Biochemist: The target is the MATH domain of mouse TNF receptor-associated factor 4: DGVLIWKIGSYGRRLQEAKAKPNLECFSPAFYTHKYGYKLQVSAFLNGNGSGEGTHLSIYIRVLPGAFDNLLEWPFARRVTFSLLDQSDPGLAKPQHVTETFHPDPNWKNFQKPGTWRGSLDESSLGFGYPKFISHQDIRKRNYVRDDAVFIRASV

The starting design is a 68-residue minibinder: GRPLTAEERVIRAAYLAERKILRRRLSRALRAYRRNPSPSARRALKTQHRDYYGNFLEYQRFRREVAQ

The two are predicted to dock like this:
Amino acid sequence: DGVLIWKIGSYGRRLQEAKAKPNLECFSPAFYTHKYGYKLQVSAFLNGNGSGEGTHLSIYIRVLPGAFDNLLEWPFARRVTFSLLDQSDPGLAKPQHVTETFHPDPNWKNFQKPGTWRGSLDESSLGFGYPKFISHQDIRKRNYVRDDAVFIRASV
Amino acid sequence: GRPLTAEERVIRAAYLAERKILRRRLSRALRAYRRNPSPSARRALKTQHRDYYGNFLEYQRFRREVAQ
């Protein structure tokens, strides 16, 4: 149905591991945009990647080779929305999720059909997203972490 | 949107200047990978690729916040 809700548990331990190991990346389960749709996967760096390293949570998405790719239009051009879910109690009138939406640029190679092989660079495997999705300072301002877990939602 | 303020124009210029730096780093990482497609060269290329395109997304976020 085009929505992934990804729980990352053991958040404290994983963050400390990510601080100790440069470039430690977590991967979501793969998911499809819809029946007979694109196969996608989200990844996150709890201690950041690139320009966000050490200071931010980084979130990316990539297109995986899917079972139905020959039936689909390429490049992948569906809008992508990332959210870090605010886990405040249901008594709050309005949760304050951290949400960012982007539309893939059809001229960028990140979202071309997977399938280049034998030494060619397949840019679809490199992913696309926000190195500085939310700072570590800002993540502590609300209940984004609760019961030692965070939830990342991706909607396509 | 509204016209950017003087301060906002400085921030825009910083994003554009950073983009030029990131483009050069991406080009260098791509050339290094093509010369020697090792796992470390691939990881470096992924990072530079993500940072370059991430700059566009971060700038779009800035522009949306200015519009608020």

Where do they meet?

Structural biologist: The binder's second helix lies across target strands and loops. Its H49 hydrogen-bonds to target N110 and E123, R50 rests on target F45 and Y60, and D51 meets target G50 and S51. Further along, binder Y53, F56 and L57 cover an aromatic patch of target F102, W108, F128 and Y130, while R61 and R64 pair with target E100. All structures and binding changes here are computed predictions, unconfirmed by measurement.

Biochemist: What does the first step, Y53L, L57V and R64A, do?

Structural biologist: Predicted binding is greatly reduced, with no reliable placement of the binder. Two side chains on the aromatic patch shrink, and one partner of target E100 disappears, but their effects cannot be separated.

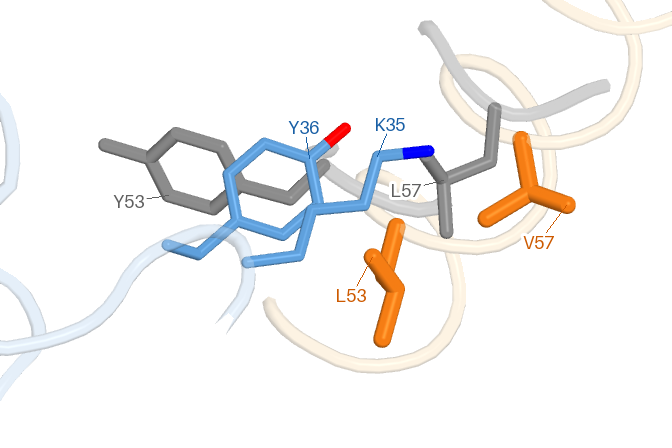
L57V and Y53L near target K35 and Y36, with the old binder laid onto the new pose, old side chains gray, new ones orange and target residues blue. In every panel, a dashed line is a polar contact in that particular model; the discussion ignores those that don't recur across predictions.

Biochemist: And R61Y alone?

Structural biologist: The modelled interaction gets much weaker, and the pose becomes uncertain. Arginine packs against target E100 and forms a salt bridge that neutral tyrosine cannot, which suggests this charge pair is an anchor.

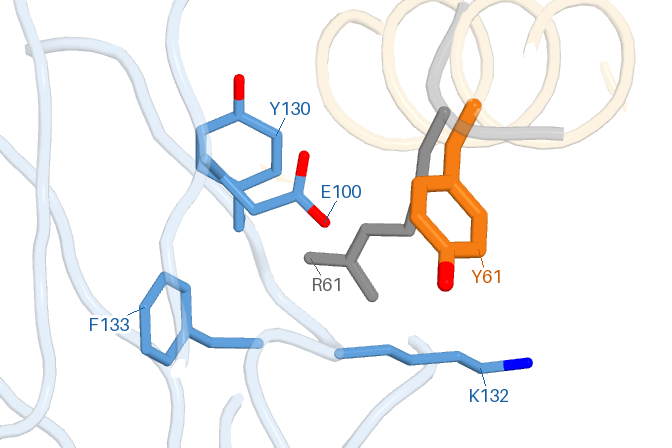
R61Y with target E100, Y130, K132 and F133.

Biochemist: How about H49Q, Y53W and R61I?

Structural biologist: Predicted binding is sharply reduced, leaving no trustworthy pose. The bridge from binder R61 is again removed, though altering the histidine's hydrogen bonds or enlarging the ring against target W108 and F128 may also matter.

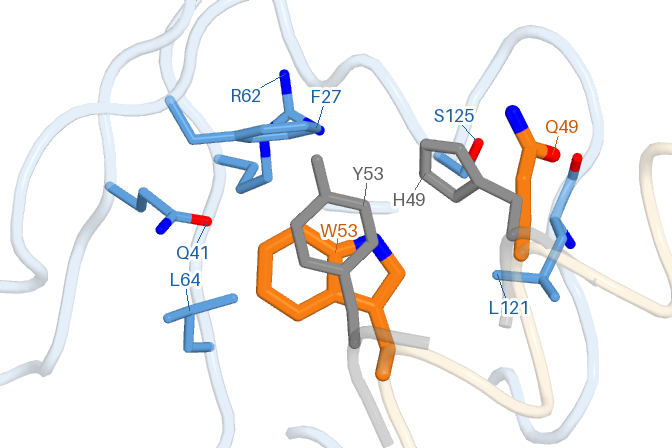
Y53W and H49Q near target F27, R62 and L121, with the old binder overlaid on the new pose.

Biochemist: What happens with E58D?

Structural biologist: Predicted binding is reduced. Both acids only graze target Y130 and K132, and binder Y33 and Y53 even gain packing, so the contacts do not explain the loss.

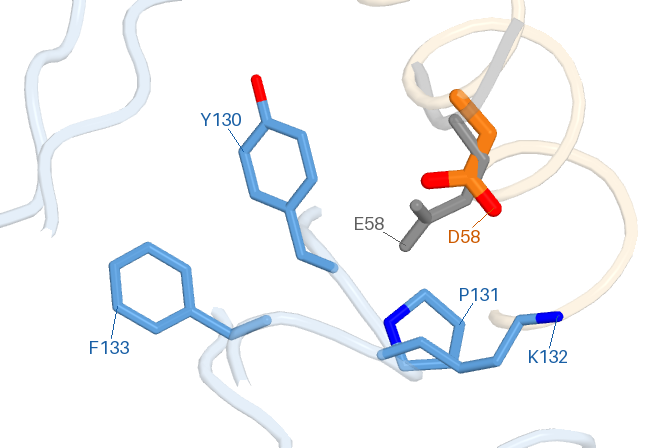
E58D beside target Y130, P131 and K132.

Biochemist: And H49Q, L57Y and E58M together?

Structural biologist: They make the modelled interaction far weaker, without a dependable pose. Binder L57 nestles among target F102, F128, G129 and Y130, where a larger, more polar tyrosine may not fit, but this step does not isolate it.

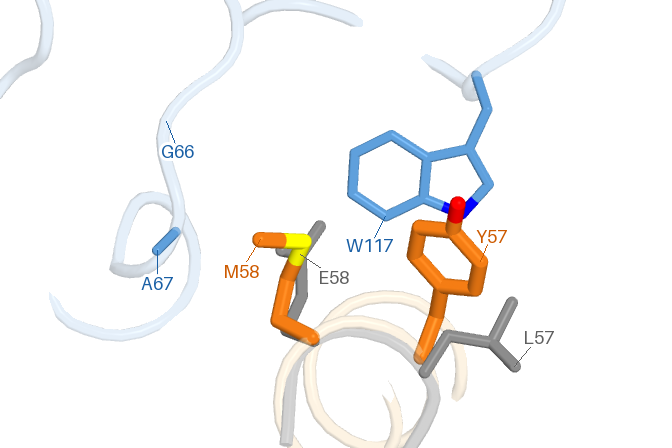
L57Y and E58M near target G66, A67 and W117, with the old binder laid onto the new pose.

Biochemist: What does E58Y give?

Structural biologist: A weaker modelled interaction. Unlike glutamate, tyrosine lies against target Y130, P131 and K132 and hydrogen-bonds to the K132 backbone. However, binder R50 and R64 lose their salt bridges, so the local gain may cost fit elsewhere.

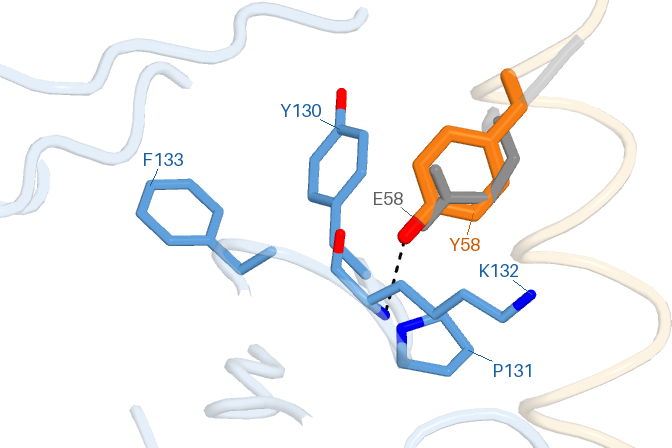
E58Y with target Y130, P131 and K132.

Biochemist: What about E58R, R61M and R64N?

Structural biologist: Predicted binding is greatly reduced, and the binder's position is unresolved. Both arginines facing target E100 become neutral, and the new one at 58 apparently cannot compensate.

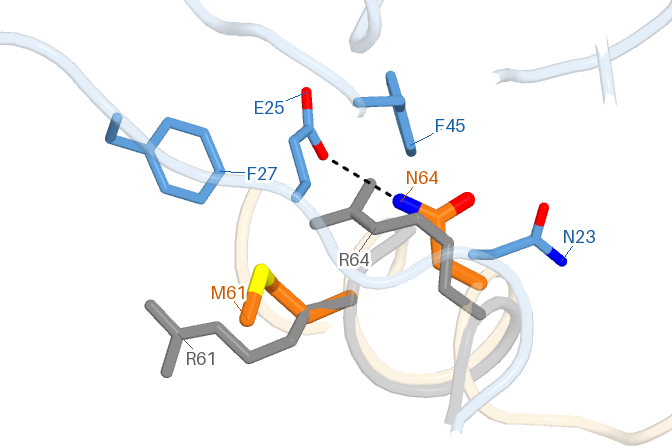
R64N and R61M near target N23, E25, F27 and F45, with the old binder superimposed on the new pose.

Biochemist: And H49T, G54M and F56W?

Structural biologist: The modelled interaction gets much weaker, with no settled pose. Binder G54 skims target G129 and P131, so methionine could crowd them. Shortening the partner of target N110 or enlarging the ring on target W108 could also contribute.

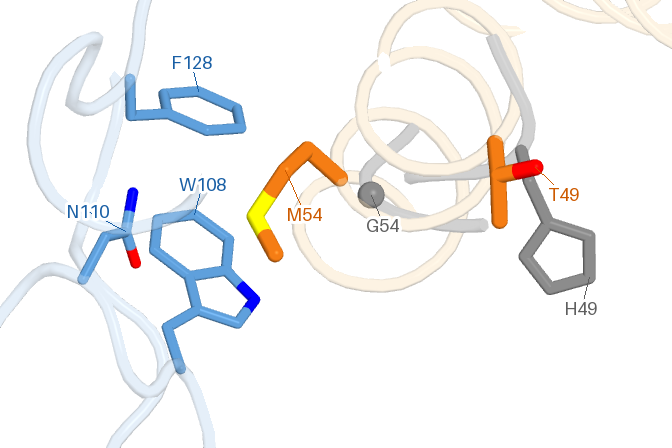
G54M and H49T near target W108, N110 and F128, with the old binder overlaid on the new pose.

Biochemist: How do R43Q, Y53G and E58M fare?

Structural biologist: Predicted binding is greatly improved, and this becomes the current lead. Q43 touches target N23, where arginine had no lasting contact, and M58 lays its flexible, nonpolar chain on target Y130. G53 gives up most of tyrosine's contact with target W108 and F128, but binder H49 and Y52 now reach W108, so removing the ring may let the helix settle differently. Binder K46 also loses its close approach to the like-charged target R62, while the salt bridges of binder R50 and R64 vanish. No single substitution can take the credit.

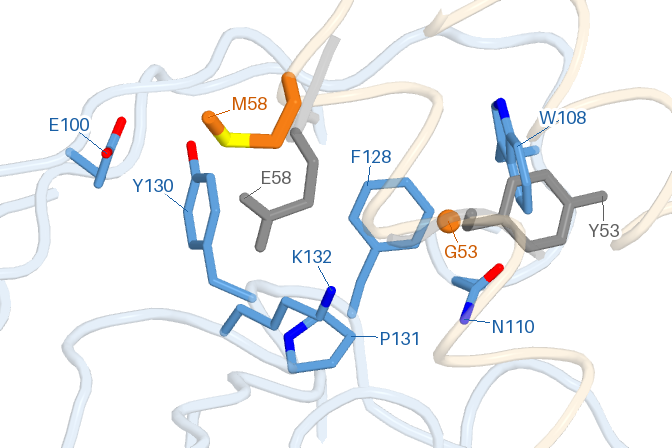
Y53G and E58M with target W108, F128 and Y130.

Biochemist: From that lead, what do R50F, D51Y and F56Q do?

Structural biologist: The modelled interaction becomes far weaker, and the pose is unreliable. In the lead, binder R50 hydrogen-bonds to target N49 and L126, D51 to target S51, and F56 rests on target D105 and W108. Swapping polar and aromatic character could disrupt any of these.

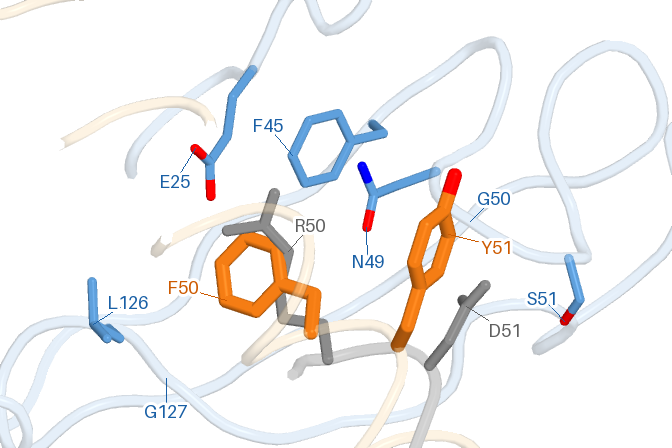
R50F and D51Y with target F45, N49, S51 and L126.

Biochemist: And Q60R?

Structural biologist: Predicted binding is reduced. Glutamine only brushes target H103, whereas arginine forms a salt bridge with target D105. But binder Q43, T47 and H49 lose contacts with target N23, N49 and W108 respectively, which may outweigh it.

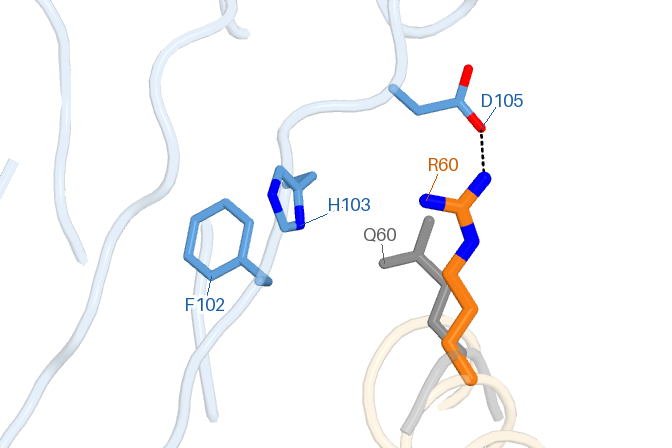
Q60R with target F102, H103 and D105.

Biochemist: What follows from Y33H, L57H and R61Y?

Structural biologist: A much weaker modelled interaction, with no clear placement. R61Y is already damaging alone in the starting design. Here a polar histidine also replaces the leucine in the aromatic patch, and another replaces the first-helix tyrosine resting on target S120.

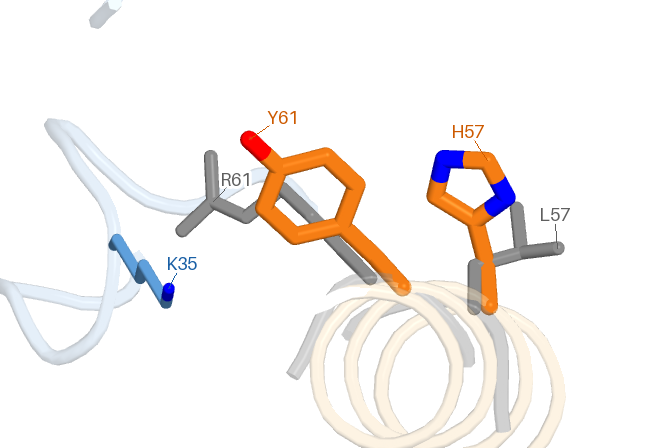
L57H and R61Y near target K35, with the old binder laid onto the new pose.

Biochemist: How about T47S, R50V and L57F?

Structural biologist: Predicted binding is sharply reduced, and no convincing pose emerges. Binder T47 and R50 both hydrogen-bond to target N49 in the lead. Valine's side chain cannot, and phenylalanine may be too bulky for leucine's place, though the causes remain entangled.

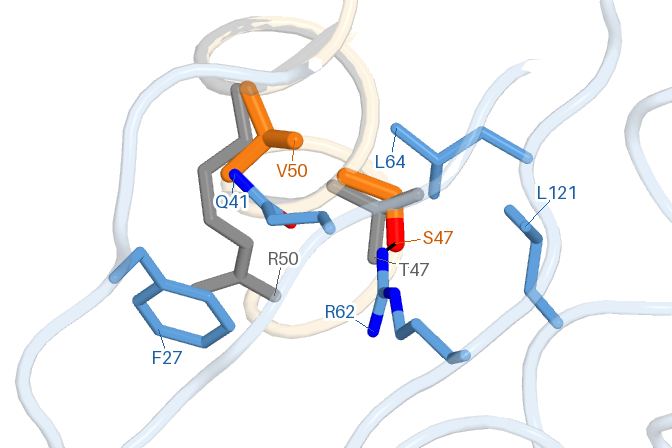
R50V and T47S near target F27, R62 and L121, with the old binder superimposed on the new pose.

Biochemist: What does M58R do?

Structural biologist: Predicted binding is essentially unchanged, so methionine stays. Arginine keeps the packing on target Y130, adding a salt bridge to E100 and a hydrogen bond to the K132 backbone, while binder R50 loses its bond to target N49. The cost of stripping water from a charge may offset the gains.

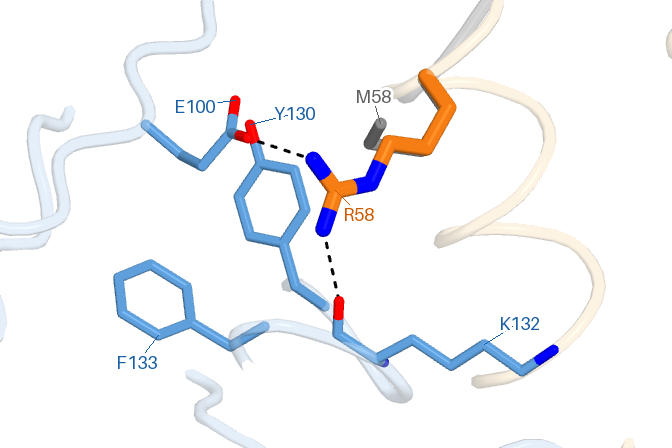
M58R with target E100, Y130 and K132.

Biochemist: And I21R, L22F and L30Q, in the first helix?

Structural biologist: The modelled interaction gets slightly stronger, and all three enter the current lead. Only L30 had even a glancing contact, with target S120, and none of the replacements steadily touches the target. Binder Q43, T47 and R50 lose contacts, so the interface offers no explanation for this small gain.

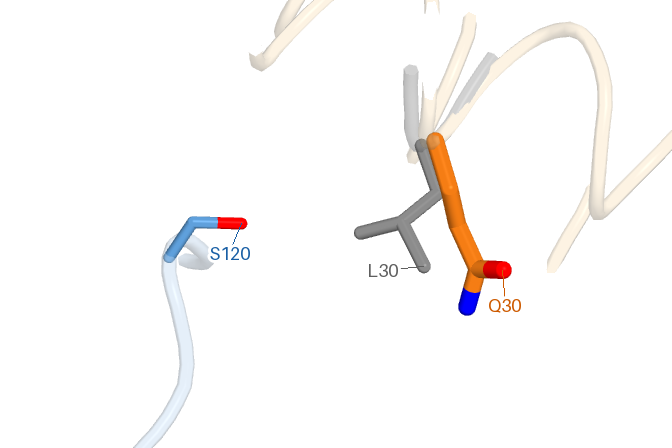
L30Q with target S120.

Biochemist: What about R50H?

Structural biologist: Predicted binding is improved, and the substitution is kept. Histidine gives up the salt bridge that arginine makes with target E25 in this lead, but preserves packing on target F45 and Y60 and the bond to N49, and adds one to the L126 backbone. Binder Y33, R42 and Q43 gain contacts too. A compact ring that both packs and hydrogen-bonds seems to suit this spot.

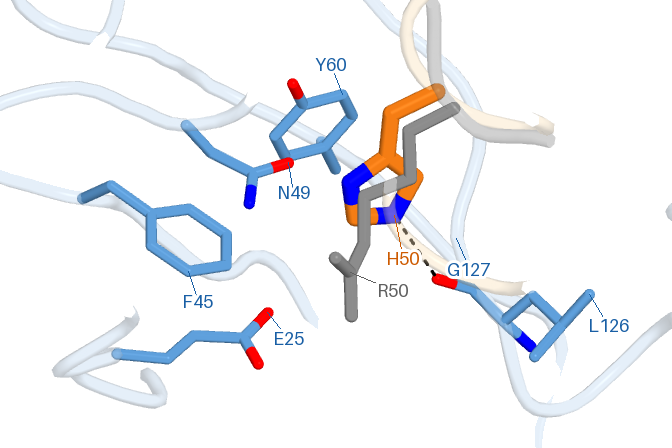
R50H with target E25, F45, N49, Y60 and L126.

Biochemist: And H49N, F56I and Q60R?

Structural biologist: The modelled interaction gets stronger, making this the current lead. Binder N49 retains histidine's hydrogen bond to target N110 and its packing on L126. I56 largely withdraws from target D105 and W108, while R60, unlike the glutamine before it, bridges to D105, lies against W108 and bonds to the target H103 backbone. Since Q60R alone reduces predicted binding in an earlier lead, the smaller residue at 56 may make room for it, but that is an inference.

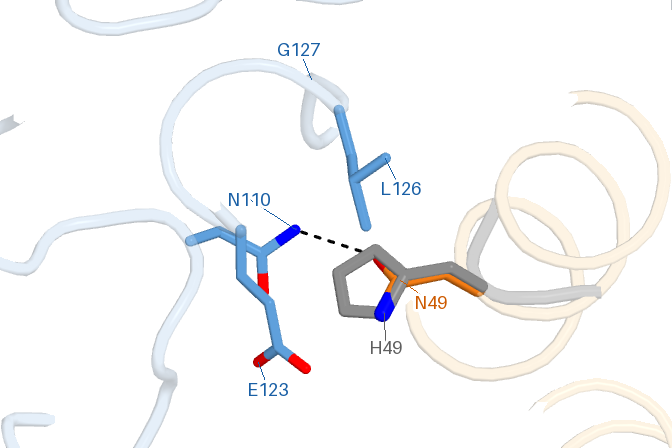
H49N with target N110, E123 and L126.

Biochemist: Which design is best overall?

Structural biologist: This one, with predicted binding greatly improved over the start and a confidently modelled interface. It carries I21R, L22F, L30Q, R43Q, H49N, R50H, Y53G, F56I, E58M and Q60R.

Its sequence is: GRPLTAEERVIRAAYLAERKRFRRRLSRAQRAYRRNPSPSARQALKTQNHDYGGNILMYRRFRREVAQ

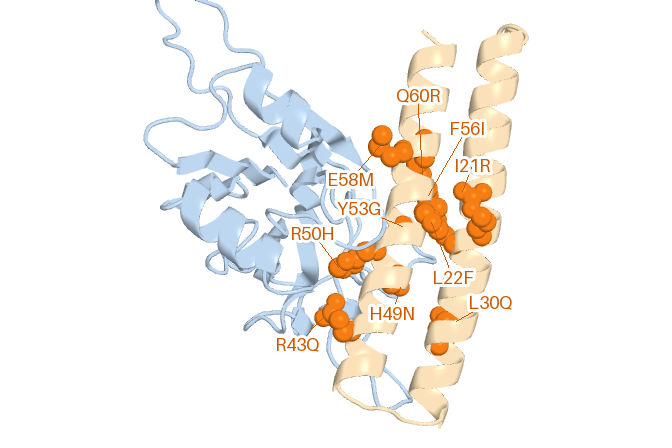
The final complex, with the target pale blue, the binder pale orange and side chains that differ from the start as orange spheres.

Biochemist: So what does this target want from a binder?

Structural biologist: The predictions favor an interface carried by the second helix, with arginine at 61 against target E100 and leucine at 57 in the aromatic patch. They favor compact polar residues nearby: histidine at 50 against target F45 and Y60, a hydrogen-bond partner for target N110 at 49, and aspartate at 51 for target S51. Glycine at 53 and glutamine at 43 do well alongside a long, flexible chain at 58 on target Y130. Arginine at 60 is favored in the company of asparagine at 49 and isoleucine at 56.

They argue against neutralizing 61 or placing aspartate or tyrosine at 58. Every replacement of L57 also fares badly, though always among other substitutions. An added salt bridge or hydrogen bond does not by itself ensure stronger predicted binding, so each needs weighing against what the rest of the helix loses.